# Reshaping a minibinder, substitution by substitution

The target is a DUF3291 domain-containing protein from Acidimicrobiia.

Target sequence: MQLAQVNVALPQAPLDQPVMAGFVKVVDDVNWLADKSPGLVWRLPPQHGPVTFGQLGDDEVIVTLSVWTHFEALQQYVYRSGHALFMQRRSRWFVPIGGFTTAMWWIDDGVLPSVEEGLSRLAHLRLHGPTPHAFSLRRQFDPEGADLR

Starting binder sequence: SNVVEINLDENFGPFALFSDYIGQVLIHGPPEKKEEVREFLREFGREEGASRVRVIYEDDDDNEREEIVEVEQ

Folding the sequences together gives this model.
């Protein structure tokens, strides 16, 4: 089993607008860090066409999606990338979203998630809270579905 | 003095995963991981020119908690 992770973001403007140029640059840096990170299995390329998430209405969202060998690999990547992402928070590139915006789940070795699956997992987490089907870093489950606390 | 506030439960795009990581460490992490997070918060405070960083988060029981990190000069 490997760990899949999805994140949804609602940008304040289309990505080709000047106000978003700083974020586009940060995405390149963060993707470079992911590609260097031990335990990365796969990540969704940044060019994936228009996407909506029904729980957020008809506005287009940005989806990030990746697969990792285990929790610590993801946590190390999050820690290494978080300084850059956190410092960019003050530029207000994104509209605040109520509820969960990131979800994790265990996926079979050699299987890659689709965007549709990632959005379905996040929708489940938002509706039901953390379960073995879809969970968060704050309330984790192992591949057998045991609550890790 | 100048205080920077960070609310870990405000979800802004890619920051949500990092905010979840910080929250998980502050609630459940071992002392050495908590100190790694505090040093990160001090570095953030120095870059903001703040003397303190006030971190606001909810624990497992939905109680609001705060962590105050002094930025050493």
């Amino acid at each position: 089993m490997q760990l899949a992770q999805v994140n949804v973001a609602l940008p304040q403007a289309p990505l080709d607008q000047p106000v978003m140029a700083g974020f586009v640059k940060v995405v390149d840096d963060v993707n470079w860090l992911a590609d260097k990170s031990p335990g990365l299995v796969w990540r969704l390329p940044p060019q994936h066409g228009p996407v909506t998430f029904g729980q957020l209405g008809d506005d287009e969202v940005i989806v990030t999606l990746s697969v990792w060998t285990h929790f610590e690999a993801l946590q190390q990547y999050v820690y290494r990338s978080g300084h850059a992402l956190f410092m960019q928070r003050r530029s207000r590139w994104f509209v605040p979203i109520g509820g969960f915006t990131t979800a994790m789940w265990w996926i079979d070795d050699g299987v890659l998630p689709s965007v549709e699956e990632g959005l379905s997992r996040l929708a489940h987490l938002r509706l039901h809270g953390p379960t073995p089907h879809a969970f968060s870093l704050r309330r984790q489950f192992d591949p057998e579905g045991a609550d890790l606390r | 003095s100048n205080v920077v506030e960070i609310n870990l439960d405000e979800n802004f795009g890619p920051f949500a995963l990092f905010s979840d990581y910080i929250g998980q460490v502050l609630i459940h992490g071992p002392p050495e991981k908590k100190e790694e997070v505090r040093e990160f918060l001090r570095e953030f405070g120095r870059e903001e020119g703040a003397s303190r960083v006030r971190v606001i988060y909810e624990d497992d029981d939905d109680n609001e908690r705060e962590e105050i990190v002094e930025v050493e000069q």

All structures and binding effects described here are predicted by computation, and none has been measured.

## 1. N11R, F18H and F44P

Binder loop residue N11 hydrogen-bonds to the target's backbone at I97 and G99. F18, in helix 1, rests against target V78, Y79, G82 and F86, while F44, in helix 2, meets target F86 and M87.

Computed binding goes down sharply, and no reliable complex emerges. Losing aromatic packing and putting proline in a helix are both plausible causes. The starting sequence remains the working design.

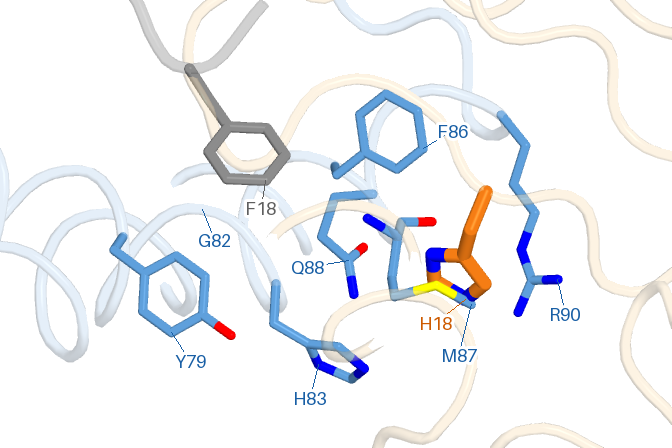
F18H overlaid on the earlier pose near target Y79, G82 and F86, with the old side chain gray, the new one orange and target residues blue. In every panel, a dashed line is a polar contact in that particular model; the description keeps to bonds found in a majority of the models.

## 2. Q24E and E47R

On binder helix 1, Q24 lies against target R138. On helix 2, E47 hydrogen-bonds to target H83.

The pair is strongly disfavored by the calculation and is dropped. The binder's placement becomes uncertain, so contacts cannot explain which charge change matters.

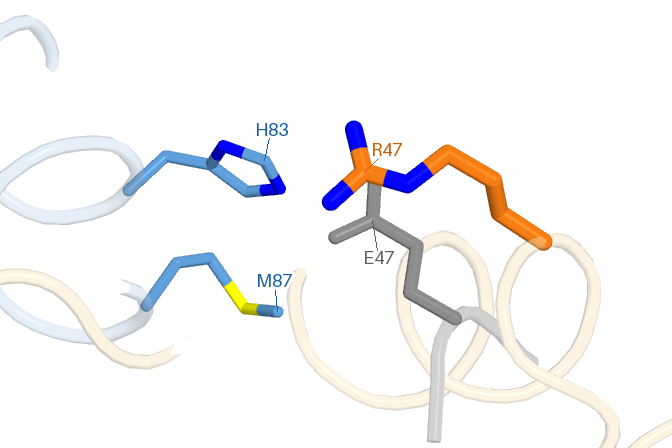
E47R overlaid on the earlier pose beside target H83 and M87.

## 3. L8I and Y21Q

Binder loop residue L8 has no lasting target contact, whereas Y21 in helix 1 covers target Q75, V78 and Y79.

Predicted affinity is far lower, with no dependable bound arrangement, and neither substitution is kept. Removing a broad ring from the target helix is the likelier cause, though it is not tested alone.

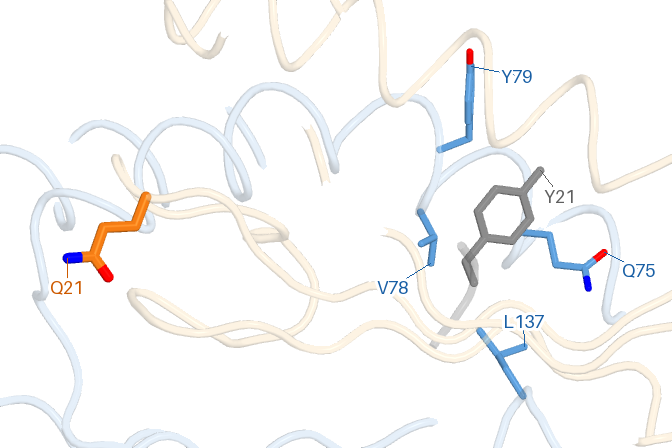
Y21Q overlaid on the earlier pose near target Q75, V78 and Y79.

## 4. P14F

The binder's P14 sits in a loop, against target L85 and F94.

This candidate comes out far behind in the prediction and is discarded. It cannot be placed with confidence, but phenylalanine may be too bulky here, even among hydrophobic neighbors.

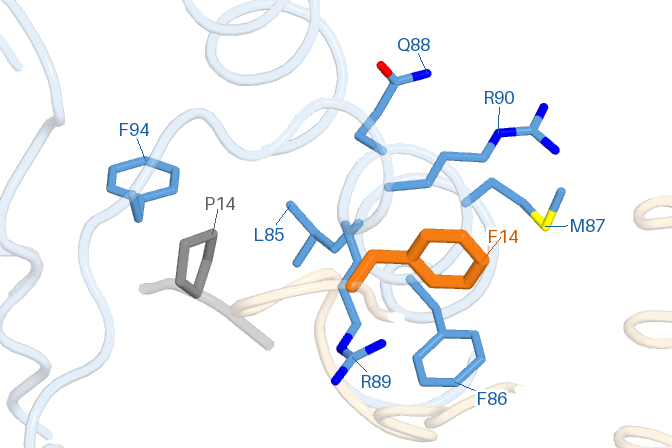
P14F overlaid on the earlier pose near target L85 and F94.

## 5. S19F

S19, in binder helix 1, makes no consistent contact with the target.

Computed binding goes up, and this becomes the working design. F19 reaches target F86, probably enlarging the aromatic cluster around it. Elsewhere, binder E43 gains a hydrogen bond to target H83, and binder F12 and F15 reach target S91 and R90, respectively.

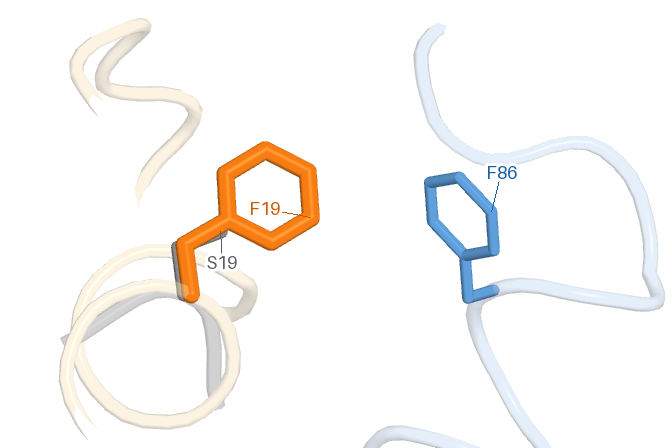
S19F beside target F86.

## 6. P14M and E43H

Binder P14 now touches target A9 and F94. E43, in helix 2, hydrogen-bonds to target H83 and leans on M87.

The combination is computed to be highly unfavorable and is set aside. No trustworthy pose results, so crowding at position 14 and loss of the E43 hydrogen bond are only possibilities.

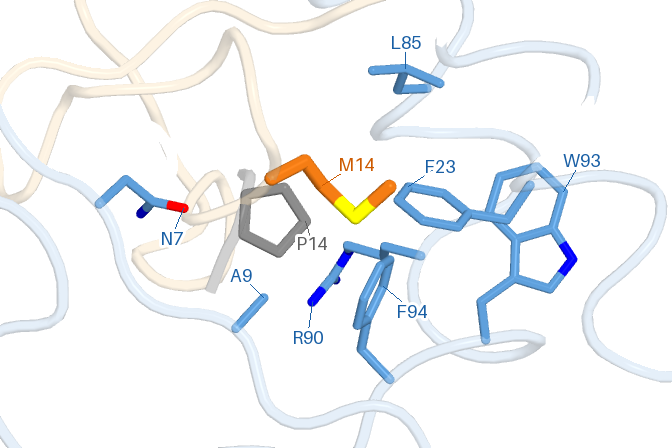
P14M among target A9, L85 and F94.

## 7. D20E, Q24D and E58S

In binder helix 1, D20 contacts target L137 and R138, and Q24 also meets R138. E58, on strand 2, forms a salt bridge with that arginine.

Predicted affinity is about the same, so the working design stands. E20 hydrogen-bonds to the backbone of target L137, D24 pairs with target R149, and S58 makes a backbone hydrogen bond to R138. These gains may merely offset the lost salt bridge.

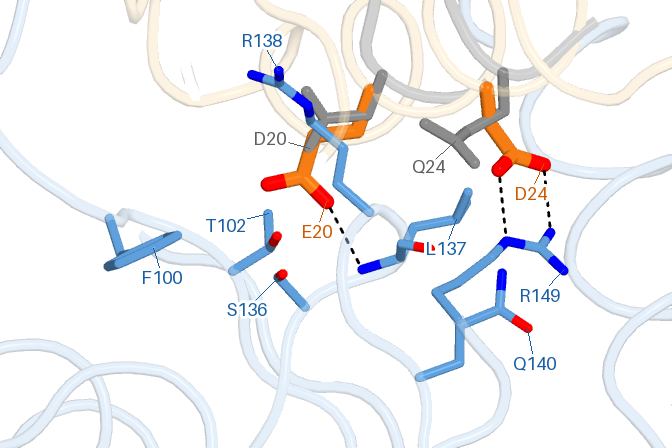
D20E and Q24D near target L137, R138 and R149.

## 8. L17V and F40Y

L17, in binder helix 1, nestles among target Q5, V78, T102 and L137. F40, in helix 2, contacts target H83, F86 and M87.

The calculation disfavors this candidate, and it is dropped. The shorter V17 no longer reaches Q5 or L137, while Y40 trades F86 and M87 for target Y79. Either change could loosen hydrophobic packing.

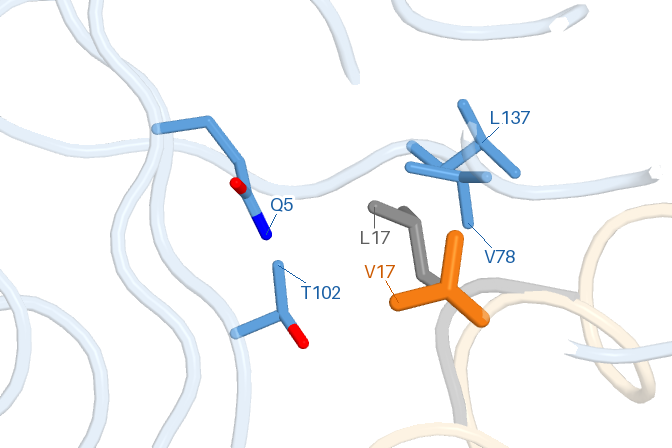
L17V among target Q5, V78, T102 and L137.

## 9. G13P, K33E and E58Y

Binder loop residue G13 skims target N7, V8, A9, T101 and T102. K33, in helix 2, grazes target Q76, and E58 pairs with target R138.

Computed binding goes down, leaving the working design unchanged. P13 presses against target V8, A9, I97 and T101, but E33 and Y58 have no stable partners. The lost salt bridge, the charge reversal or a constrained loop could each contribute.

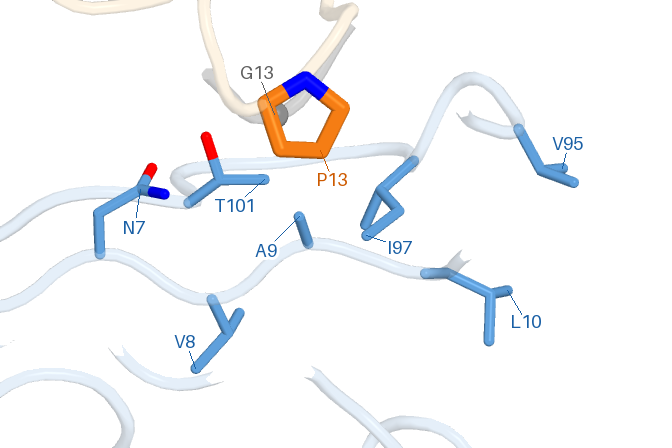
G13P near target V8, A9, I97 and T101.

## 10. K33E and I68T

Binder K33 only brushes target Q76, and I68, on strand 3, has no regular target contact.

Predicted affinity is lower, and both are discarded. Neither new residue engages the target, and binder E36 loses target Y79. Glutamate at position 33 may be repelled by nearby target E72, although I68T could also disturb the binder's fold.

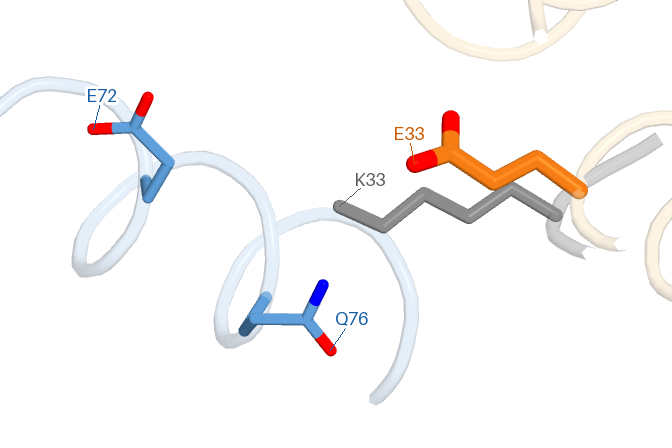
K33E near target E72 and Q76.

## 11. Q24L, E36Q and E47K

Binder Q24 rests on target R138. In helix 2, E36 contacts target Y79, partly through a backbone hydrogen bond, and E47 touches target M87.

This candidate comes out far ahead in the prediction and becomes the working design. L24 lightly contacts target Q75, L137, R138 and Q140, Q36 stays against Y79, and K47 hydrogen-bonds to the backbone of M87. Binder Y21 also reaches target L137. Less negative charge on helix 2 and a more hydrophobic helix 1 may both help, but no single substitution can take the credit.

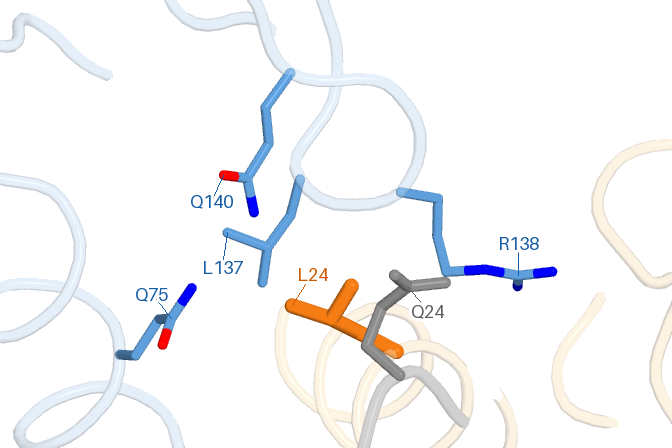
Q24L near target Q75, L137, R138 and Q140.

## 12. D9P

The binder's loop residue D9 makes only glancing contact with target R138.

Computed binding is essentially unchanged, and the substitution is not kept. P9 has no persistent partner, suggesting that the aspartate contributes little at this stage.

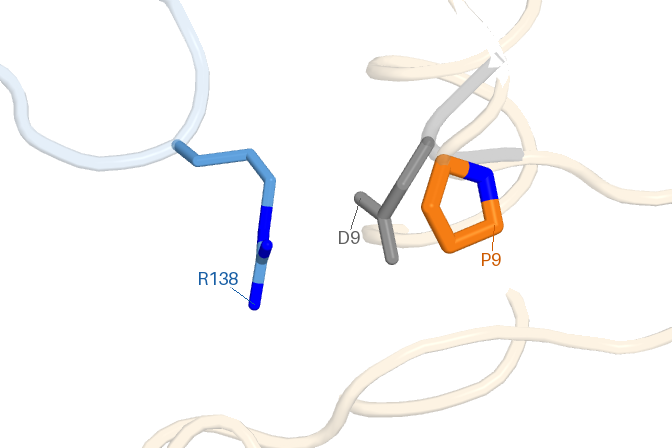
D9P near target R138.

## 13. F15H

Binder loop residue F15 lies against target L85, F86 and R89.

The candidate comes out level in the prediction, so F15 stays. H15 retains L85 and F86 and exchanges R89 for target S91. A smaller, more polar ring apparently serves about as well.

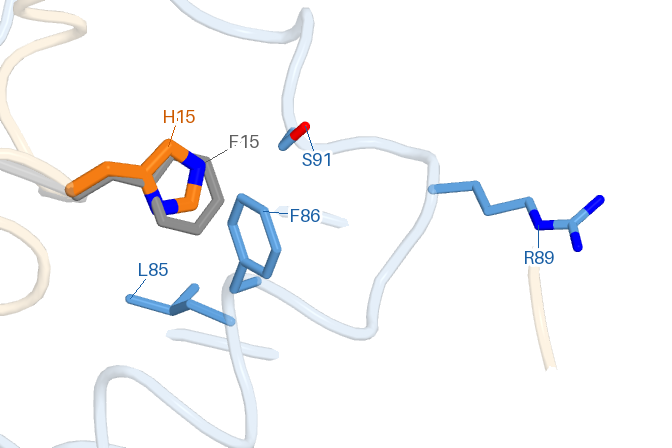
F15H among target L85, F86, R89 and S91.

## 14. P14G and G23A

Binder P14 contacts target F94, while G23, in helix 1, just reaches target R138.

The pair is favored by the calculation and joins the working design. G14 sits lightly by target N7, A9 and F94, and A23 settles against R138. Binder N11 gains a hydrogen bond to target T101, and binder F15 and I22 reach target F94 and Y79, respectively. Glycine may let the loop adjust while alanine steadies the helix, though their effects are not separated.

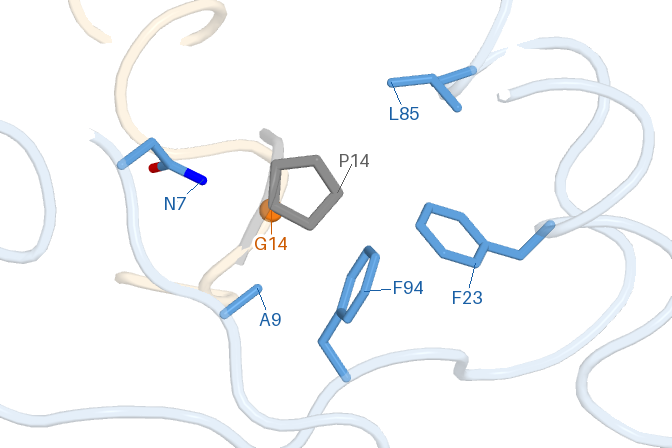
P14G near target N7, A9 and F94.

## 15. N11Q and A16L

Binder N11 hydrogen-bonds to target T101 and the backbone of I97 and G99. A16, in helix 1, grazes target T101 and T102.

Predicted affinity is lower, so neither is adopted. L16 rests on T101, while Q11 touches target P96 and bonds to I97 but loses G99 and T101. The longer amide probably fits this hydrogen-bond network less well, though leucine's bulk may also matter.

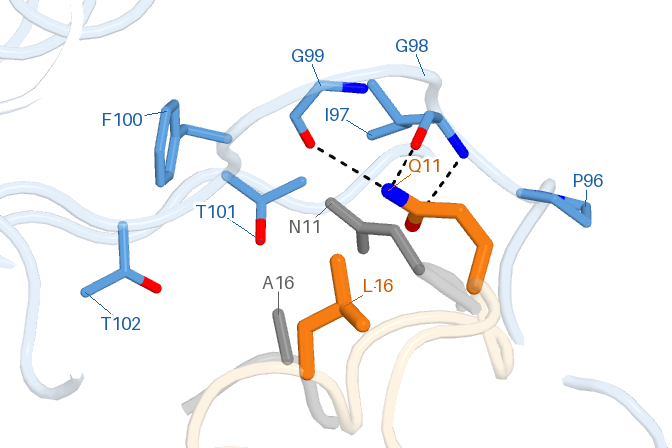
N11Q and A16L beside target P96, I97, G99 and T101.

## 16. A16G and A23L

In binder helix 1, A16 lies near target T101 and T102, and A23 touches target R138.

The changes are computed to be unfavorable, and both alanines stay. L23 finds no partner beyond R138, G16 brushes only T101, and binder N11 loses its bond to target G99. Glycine may loosen the helix, with leucine offering little in return.

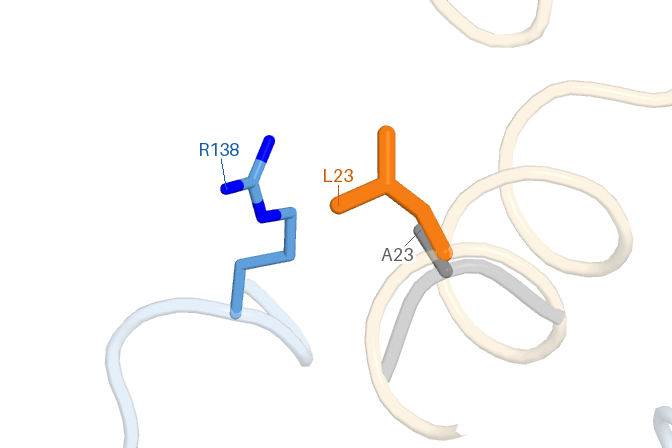
A23L beside target R138.

## 17. G14F, F18L and F19N

Binder G14 skims target N7, A9 and F94. F18 contacts target Y79, G82, H83 and F86, and binder F19 also meets F86.

Computed binding drops steeply, and the working design stands. F14 reaches target A9, F23, L85 and F94, but L18 loses Y79 and H83, and N19 scarcely meets F86. Thinning the aromatic cluster is a likely cost, and bulk at position 14 may add to it despite the new contacts.

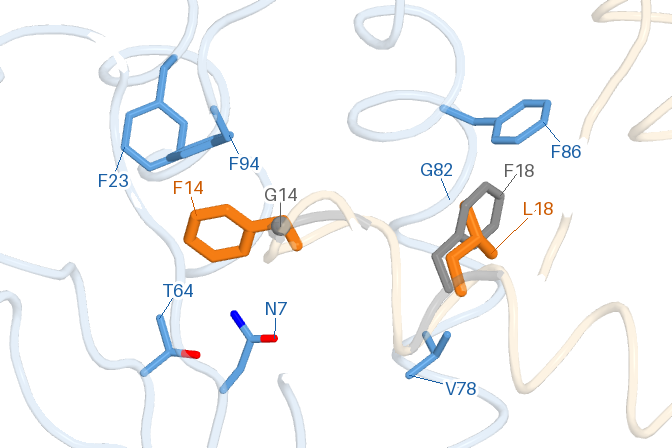
F18L and G14F near target F23, V78, G82, F86 and F94.

## 18. F18L and L24E

In binder helix 1, F18 spans target Y79, G82, H83 and F86, and L24 now leans on target L137.

This candidate comes out behind in the prediction and is not kept. L18 retains only G82 and F86, and E24 merely grazes target L137, R138 and Q140. Binder Y21 and I22 also lose target L137 and Y79, respectively, suggesting looser packing along the helix.

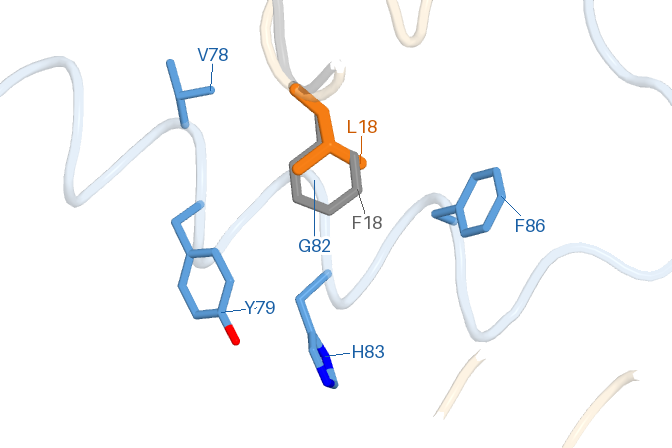
F18L among target Y79, G82, H83 and F86.

## The resulting design

Candidate 14 is the best overall, with far higher predicted affinity than the start. It carries P14G, S19F, G23A, Q24L, E36Q and E47K.

Final binder sequence: SNVVEINLDENFGGFALFFDYIALVLIHGPPEKKEQVREFLREFGRKEGASRVRVIYEDDDDNEREEIVEVEQ

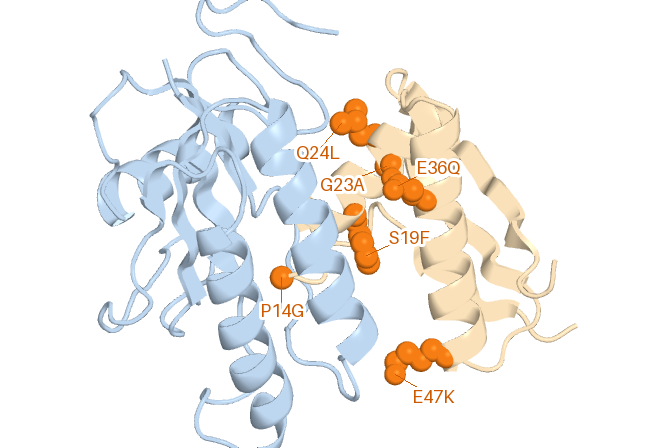
The final complex, with the target pale blue, the binder pale orange and side chains that differ from the start as orange spheres.

## What this target wants from a binder

The predictions favor an aromatic face over target Y79, H83, F86 and M87, supplied by binder F18, F19, Y21, F40 and F44. F19 has the most direct support, since it was introduced alone. Beside this face, they favor leucine at binder positions 17 and 24 against target L137, and accept either phenylalanine or histidine at 15.

They also favor asparagine at binder position 11 for hydrogen bonds to the target loop, glycine at 13 and 14, and alanine at 16 and 23. In the final model, binder K33 pairs with target E72, E43 bonds to target H83, and K47 rests on target M87.

Changes to avoid, according to the calculation, are bulk at binder position 14, smaller side chains at 17, 18 or 21, and glutamate at 33. Most of these were tested alongside other substitutions, so their individual costs remain inferences.